User: How does this starting design sit on its target, a DUF7344 domain-containing protein from Halorussus?

Target: MSNTDSDAEMYEWNGGPNLGTMNDSTLNQAFDLLRNQRRRYVLKTLHTEPETVFSVDKIADNVLTHDPEAGDRDSVLVDLHHKILPRLADESIIDFDARTGTVRYRGGELVDDLLVTLTE

Starting binder: SEAERKRRFAELIEGFLVRLARRAFRAEQGESEDPDEPPVDPATARELARAAIYYNMKKIAKALGLPPSYVSRELLRRYMRRFERLLRRLRRAQ

Backbone model:
């Protein structure tokens, strides 16, 4: 079932140089997801903390504490609501309810594995 | 044989390192799907590369039946050095 979704699937051919590795599409996605420093701090918070559900206010507090380039709180909240959290929701890493300011972390095998190494 | 599996591991990782160095170089040049994203600085590219290398080492080792202990910090450091040499070559060739 996981392999029925059309072209360019992972593991679609077992004889190539990509056996068991990220294909180019996945590599591009991982780089683009993780290149932004503030997005990395948000992801580290969601991955590291024991909760599954977070308020946007708590996420903002962590950004303000850890990101040396954070700016003021209002700008962080705008960035979270309009750029960072919608992007993570589009990637299915979180569920984001903008009306309640609530985030549920969903994660995923790839992103969680990468974050383990990045939080060392 | 185990020796054959280790040779295949090295081949697969080398192929990945080449692709990774090209991707990191393009990110340092400013390539991004989001026009608001700045070029990736070299330190960030190195940390992302380290995470990607470690991930792929684990997946390849598993696929080849090599033990998890084969994916060591020392082996990761050696592939990181190889990655950095490839990236430096790309920077010079422009």
């Amino acid at each position: 079932m996981s392999n029925t979704d059309s072209d360019a699937e992972m593991y679609e051919w077992n004889g190539g140089p990509n056996l068991g590795t990220m294909n180019d599409s996945t590599l591009n996605q991982a780089f683009d997801l993780l290149r932004n420093q503030r997005r990395r701090y948000v992801l580290k918070t969601l991955h590291t903390e024991p909760e599954t559900v977070f308020s946007v206010d708590k996420i903002a507090d962590n950004v303000l504490t850890h990101d040396p380039e954070a700016g003021d709180r209002d700008s962080v909240l705008v960035d979270l609501h309009h750029k960072i959290l919608p992007r993570l929701a589009d990637e299915s890493i979180i569920d984001f309810d903008a009306r309640t300011g609530t985030v549920r972390y969903r994660g995923g095998e790839l992103v969680d594995d990468l974050l383990v190494t990045l939080t060392e | 044989s185990e020796a054959e599996r280790k040779r295949r591991f090295a081949e697969l990782i080398e192929g990945f390192l080449v692709r990774l160095a090209r991707r990191a170089f393009r990110a340092e040049q400013g390539e991004s799907e989001d026009p608001d994203e700045p070029p990736v600085d070299p330190a960030t590219a190195r940390e992302l590369a380290r995470a990607a290398i470690y991930y792929n080492m684990k997946k390849i080792a598993k696929a080849l039946g090599l033990p998890p202990s084969y994916v060591s910090r020392e082996l990761l450091r050696r592939y990181m050095r190889r990655f950095e040499r490839l990236l430096r070559r790309l920077r010079r060739a422009q």

Reply: It uses two helices and the loop between them. The first helix covers target Met22, Leu27 and Phe31, with binder Arg19 and Arg23 pairing with target Asp24 and Asp32. The loop passes target Arg35 and Arg39, and the second helix lies against target Met22, Leu114 and Leu118. All structures and binding outcomes here are computed, not measured.

User: What happens with Tyr54→His + Ile60→Val in the binder?

Reply: This variant is expected to be a stronger binder and becomes the running best. Tyr54 only grazes target Thr117, whereas histidine hydrogen-bonds to it. Valine keeps isoleucine's contact with target Thr21. The new bond may help, but neither mutation is tested alone.

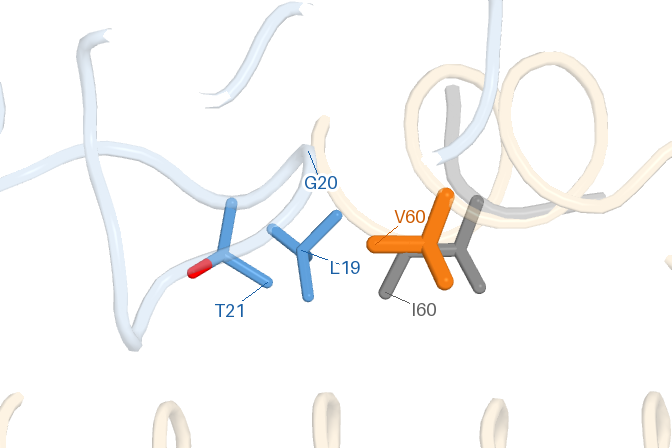
Ile60→Val beside target Leu19, Gly20 and Thr21, with the old side chain gray, the new one orange and target residues blue. In every panel, a dashed line is a polar contact in that particular model; the discussion ignores those that don't recur across predictions.

User: Building on that, what about Asn56→Glu?

Reply: Binding is much less likely, by the model. Glutamate keeps the second helix's hydrogen bond to the target Met22 backbone, but binder Phe16 and Arg19 lose contact with target Thr21. A longer, charged side chain may disturb this corner.

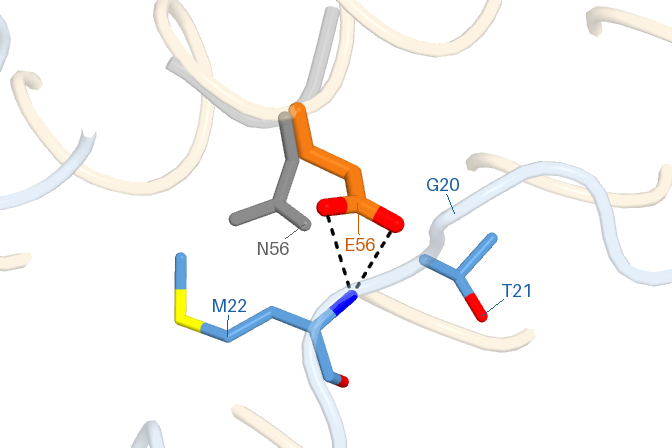
Asn56→Glu with target Gly20, Thr21 and Met22.

User: And Glu37→Asp, in the loop?

Reply: Expect a much weaker binder. Aspartate still lies against target Arg35 and pairs with Arg39, even adding a hydrogen bond to Asn36. Binder Glu47 loses target Leu118, but the contacts don't explain so large a drop.

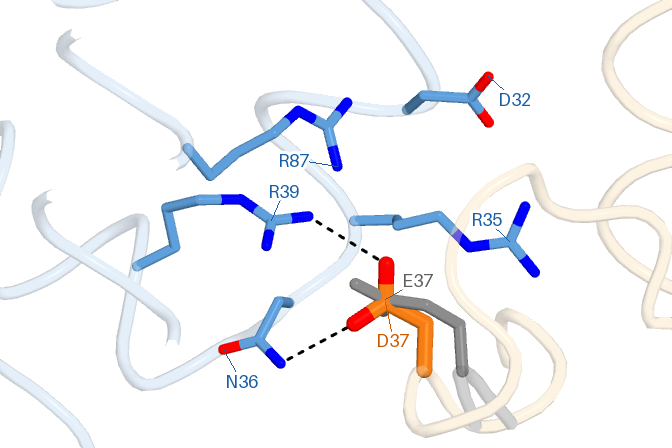
Glu37→Asp near target Arg35, Asn36 and Arg39.

User: How does Glu37→Gln compare with the running best?

Reply: It is far less likely to bind, by the model. Glutamine retains the contact with target Arg35 but lacks the charge for a salt bridge to Arg39. Taken with aspartate, this suggests that both length and charge matter.

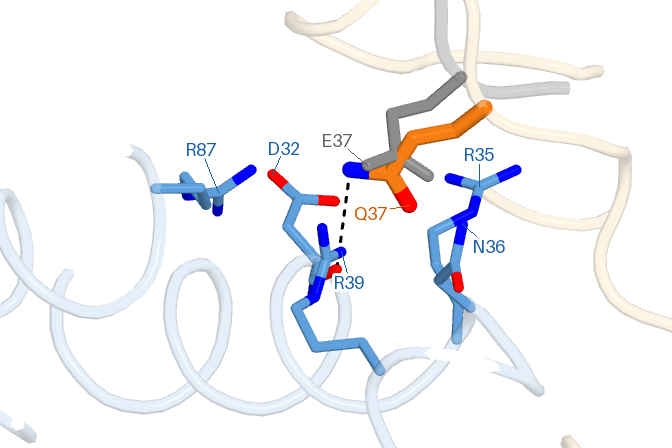
Glu37→Gln near target Arg35, Asn36 and Arg39.

User: What about Arg8→Leu + Asn56→His?

Reply: The model makes binding much less likely and finds no reliable placement. In the running best, Arg8 merely brushes target Leu19, while Asn56 bonds to the target Met22 backbone. A ring may fit poorly there, though either mutation could be responsible.

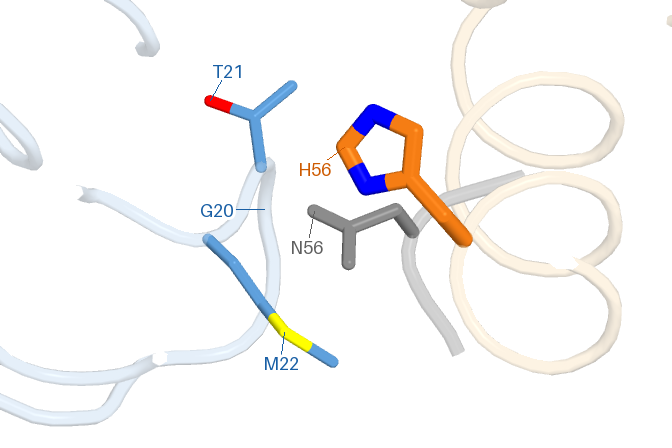
Asn56→His with target Gly20, Thr21 and Met22.

User: What does Arg23→Tyr do?

Reply: It gives a much weaker predicted binder. Tyrosine still touches target Asn28 and Phe31, but gives up Leu27 and the hydrogen bond to Asn28, and the salt bridge to Asp32 becomes a hydrogen bond. Binder Ala24 and Ala27 also lose target Phe31. Arginine's flexible stem and charged tip seem better suited to this mixed surface.

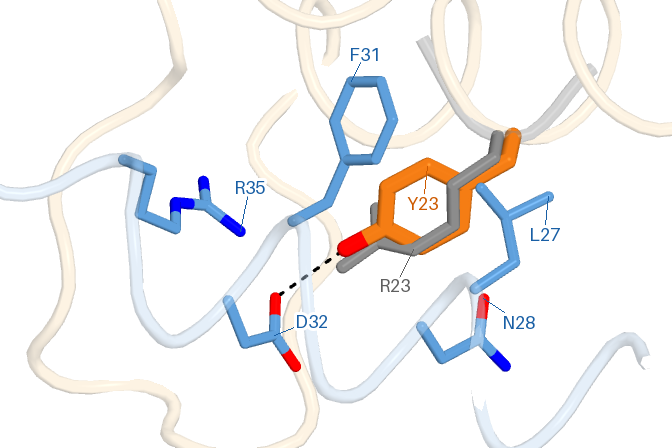
Arg23→Tyr among target Leu27, Asn28, Phe31 and Asp32.

User: And Arg8→Leu + Leu48→Lys?

Reply: This pair is much less likely to bind, by the model, and has no trustworthy pose. Leu48, on the second helix, normally nestles among target Phe31, Leu34 and Leu118. Burying a charge there is probably costly, although the effect of Arg8→Leu isn't separated out.

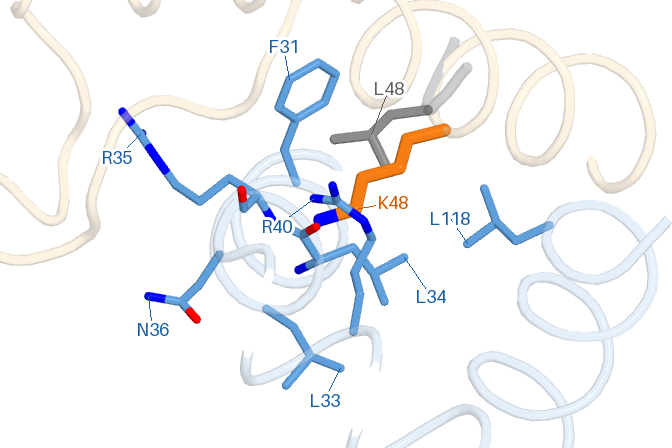
Leu48→Lys near target Phe31, Leu34 and Leu118, with the variant laid onto the earlier design's pose.

User: How does Arg50→Asn fare?

Reply: It is expected to be a weaker binder. Both side chains only skim target Thr117 from the second helix, so the contacts offer no explanation. Asparagine's lower preference for helices might contribute.

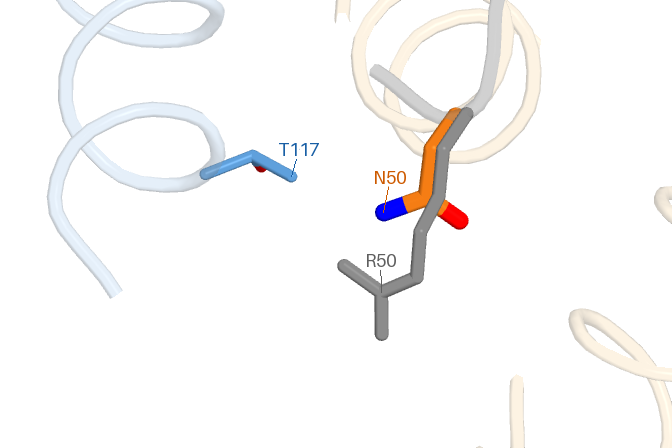
Arg50→Asn beside target Thr117.

User: What about Glu47→Gln + Tyr55→Phe?

Reply: A much weaker binder is predicted. Glutamine largely withdraws from target Leu118, where glutamate rests. Phenylalanine keeps tyrosine's contacts with target Met22, Leu110 and Asp113 but loses Leu114. Both mutations loosen the second helix's packing, so neither can take the blame alone.

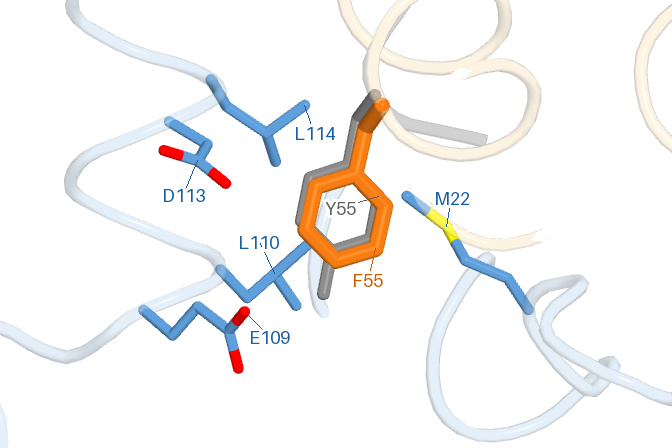
Tyr55→Phe with target Met22, Leu110, Asp113 and Leu114.

User: And Arg19→Thr?

Reply: By the model, binding becomes far less likely. Arginine hydrogen-bonds to target Asn18, Thr21 and the Met22 backbone, and forms a salt bridge with Asp24. Short, neutral threonine hardly reaches target Asp24 and Leu27, and losing that polar network probably explains the drop.

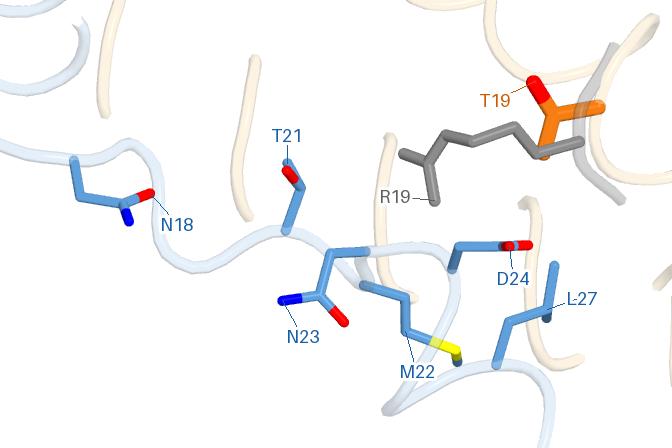
Arg19→Thr near target Asn18, Thr21, Met22 and Asp24.

User: What comes of Val40→Ala?

Reply: The expected result is a much weaker binder. Alanine still touches target Arg35, but binder Ala27, Glu47 and His54 lose their respective contacts with target Phe31, Leu118 and Thr117. Valine's bulk in the loop may help position both helices.

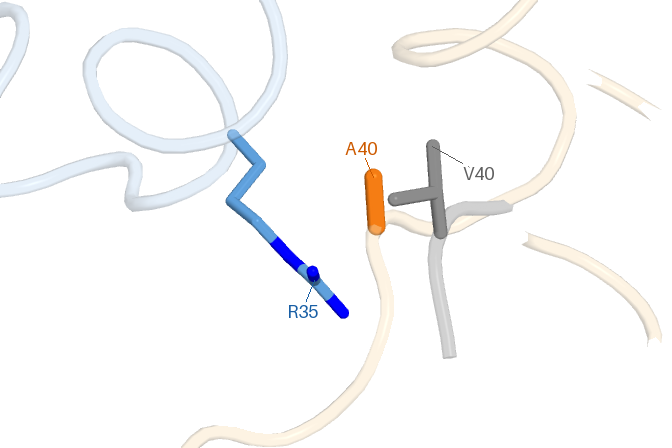
Val40→Ala beside target Arg35.

User: How about Leu20→Lys?

Reply: It is much less likely to bind, by the model, which cannot place it with confidence. Leucine lies against target Phe31 from the first helix, and that nonpolar site probably offers a charged group little to replace the water it must shed.

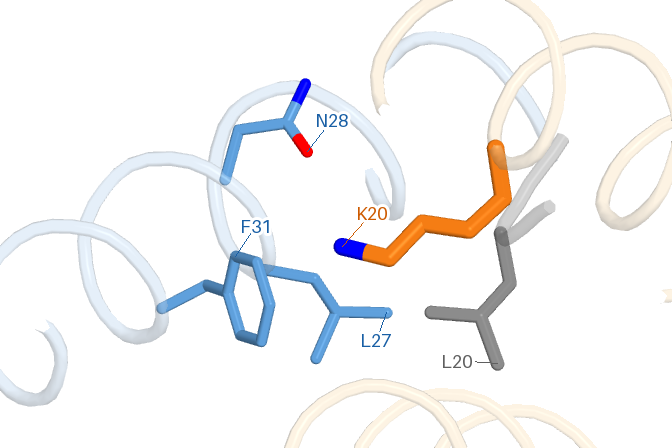
Leu20→Lys with target Leu27, Asn28 and Phe31.

User: And Pro39→Gln + Leu48→Val?

Reply: This is expected to be a far weaker binder. Position 39 has little contact with target Arg35 either way. Valine keeps target Phe31 and Leu34 but falls short of Leu118, and a new salt bridge from binder Asp34 to target Arg87 doesn't compensate. Poorer packing or a floppier loop could be the cause.

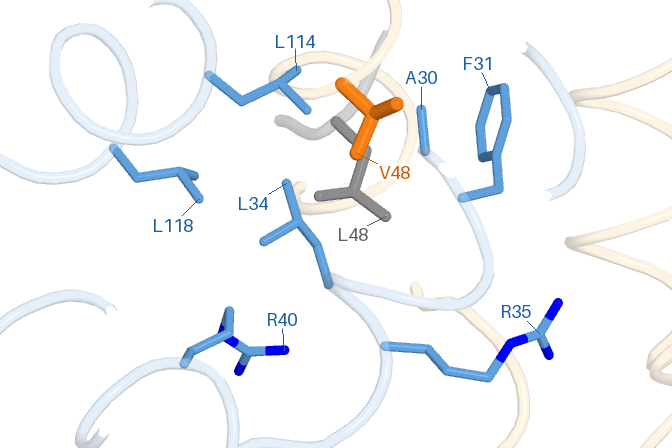
Leu48→Val near target Phe31, Leu34 and Leu118.

User: What does Ala52→Phe do?

Reply: Binding is more likely, by the model, and this variant becomes the running best. Alanine scarcely reaches target Met22 and Leu114, while phenylalanine contacts both, plus Leu27, Ala30 and Phe31. The ring appears to fill a hydrophobic hollow beneath the second helix. Binder Arg50 also settles against target Thr117.

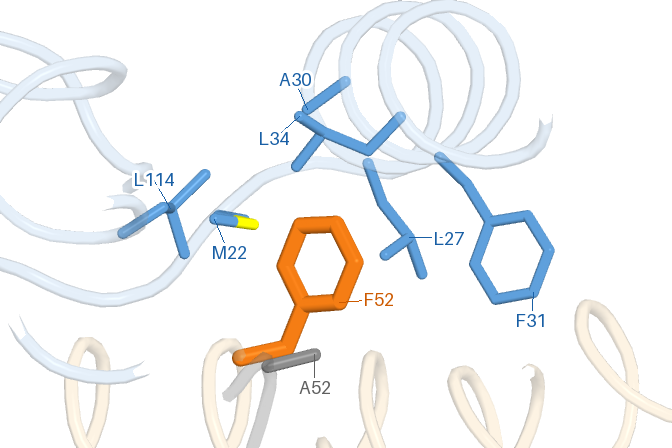
Ala52→Phe among target Met22, Leu27, Ala30, Phe31 and Leu114.

User: With that in place, what about Leu12→Lys + Val40→Ile?

Reply: The prediction is a much weaker binder. Lysine touches target Leu19, where leucine by now has no consistent contact, and isoleucine adds target Phe31 to Arg35. However, the pose shifts, and binder Arg23 and Ala63 lose target Leu27 and Leu19 respectively. Either mutation might drive that movement.

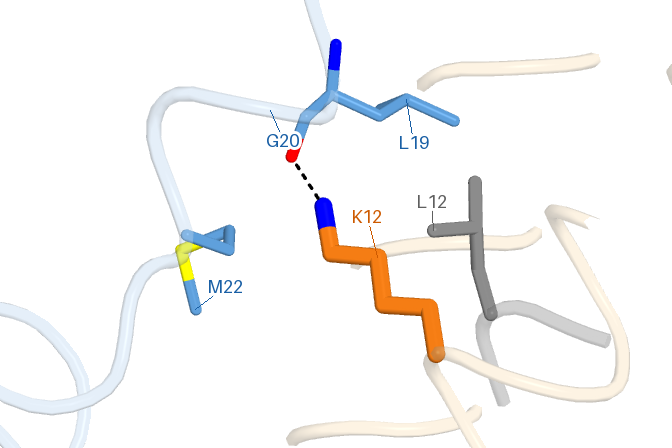
Leu12→Lys near target Leu19, Gly20 and Met22, with the old binder laid onto the new pose.

User: And Glu31→Ala?

Reply: It is about as likely to bind, by the model, so the running best stays. This loop residue hydrogen-bonds to target Arg35 through its backbone, which alanine does equally well.

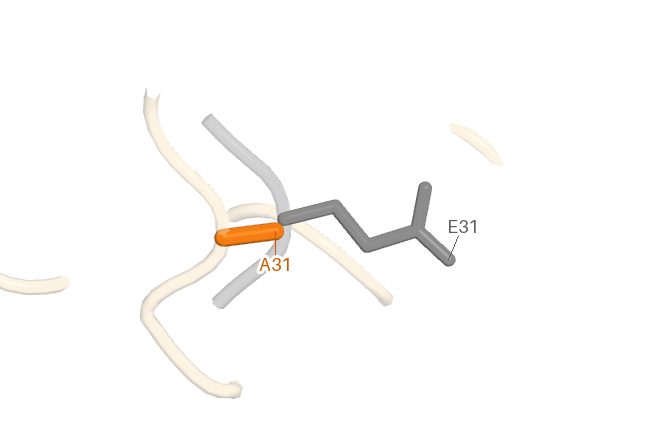
Glu31→Ala, with no target residue close enough to be drawn.

User: How does Lys59→Gln fare?

Reply: Predicted binding is essentially unchanged, and the mutation isn't kept. Glutamine loses the salt bridge to target Glu109 and most contact with Gly20. Binder Lys58 now pairs with target Asp113, which may offset the loss.

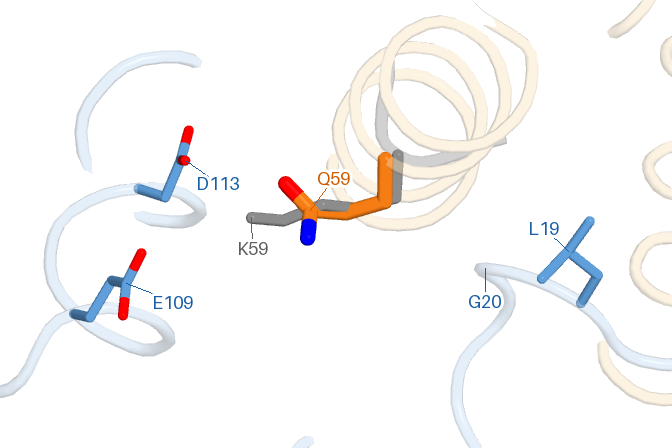
Lys59→Gln near target Gly20, Glu109 and Asp113.

User: What about Ala24→Leu?

Reply: It is expected to bind about equally well, and isn't carried forward. Both side chains touch target Phe31 from the first helix. Elsewhere, binder Leu48 gains target Leu118 while binder Arg23 loses target Leu27, among other exchanges. The extra bulk seems tolerated without benefit.

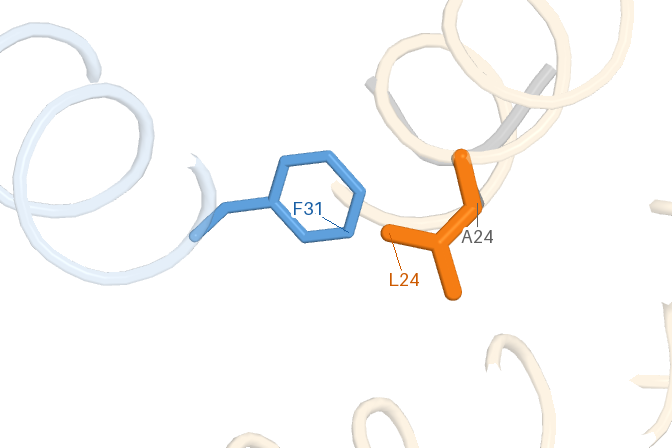
Ala24→Leu beside target Phe31.

User: And Arg50→Trp + Lys58→Arg?

Reply: The model finds binding about as likely, leaving the running best in place. Tryptophan gives up arginine's salt bridge to target Glu120 and most contact with Thr117. Arg58 forms a salt bridge with target Asp113, which lysine only approaches, while binder Lys59 loses target Glu109. These changes may cancel.

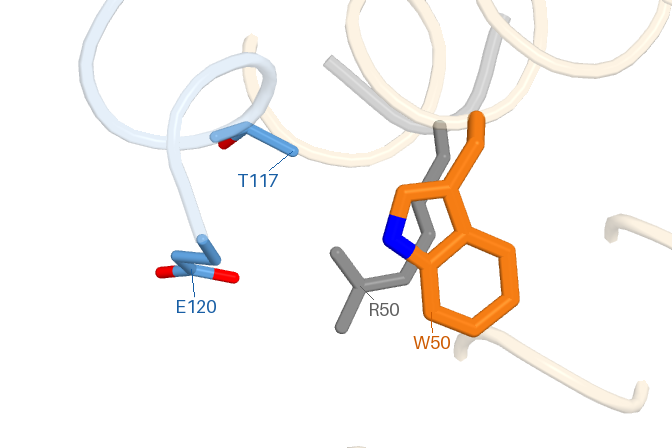
Arg50→Trp with target Thr117 and Glu120.

User: Which design is best overall?

Reply: The one carrying Ala52→Phe + Tyr54→His + Ile60→Val. It is expected to be a much stronger binder than the start, with a confidently modelled interface.

Final binder: SEAERKRRFAELIEGFLVRLARRAFRAEQGESEDPDEPPVDPATARELARAFIHYNMKKVAKALGLPPSYVSRELLRRYMRRFERLLRRLRRAQ

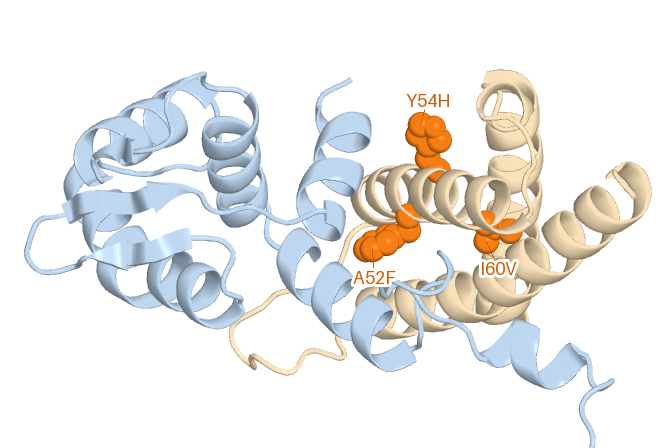
The final complex, with the target pale blue, the binder pale orange and side chains that differ from the start as orange spheres.

User: What does this target want from a binder?

Reply: The predictions favor nonpolar cover for the patch around target Met22, Leu27, Phe31 and Leu114, including leucine at binder position 20 and phenylalanine at 52. Leu48 and Tyr55 also pack there, and His54 bonds to target Thr117, though these three change only in paired mutations.

Around that core, the predictions favor long positive side chains, binder Arg19 and Arg23, facing target Asp24 and Asp32. They also prefer compact, neutral Asn56 at the target Met22 backbone, and a loop with Val40 against target Arg35 and Glu37 reaching target Arg39.

Binder positions 24, 31 and 59 tolerate the substitutions tried. The changes to avoid, by the model, are putting charge against the hydrophobic patch, shortening or neutralizing the side chains at binder positions 19, 23 and 37, trimming Val40, and placing asparagine at 50.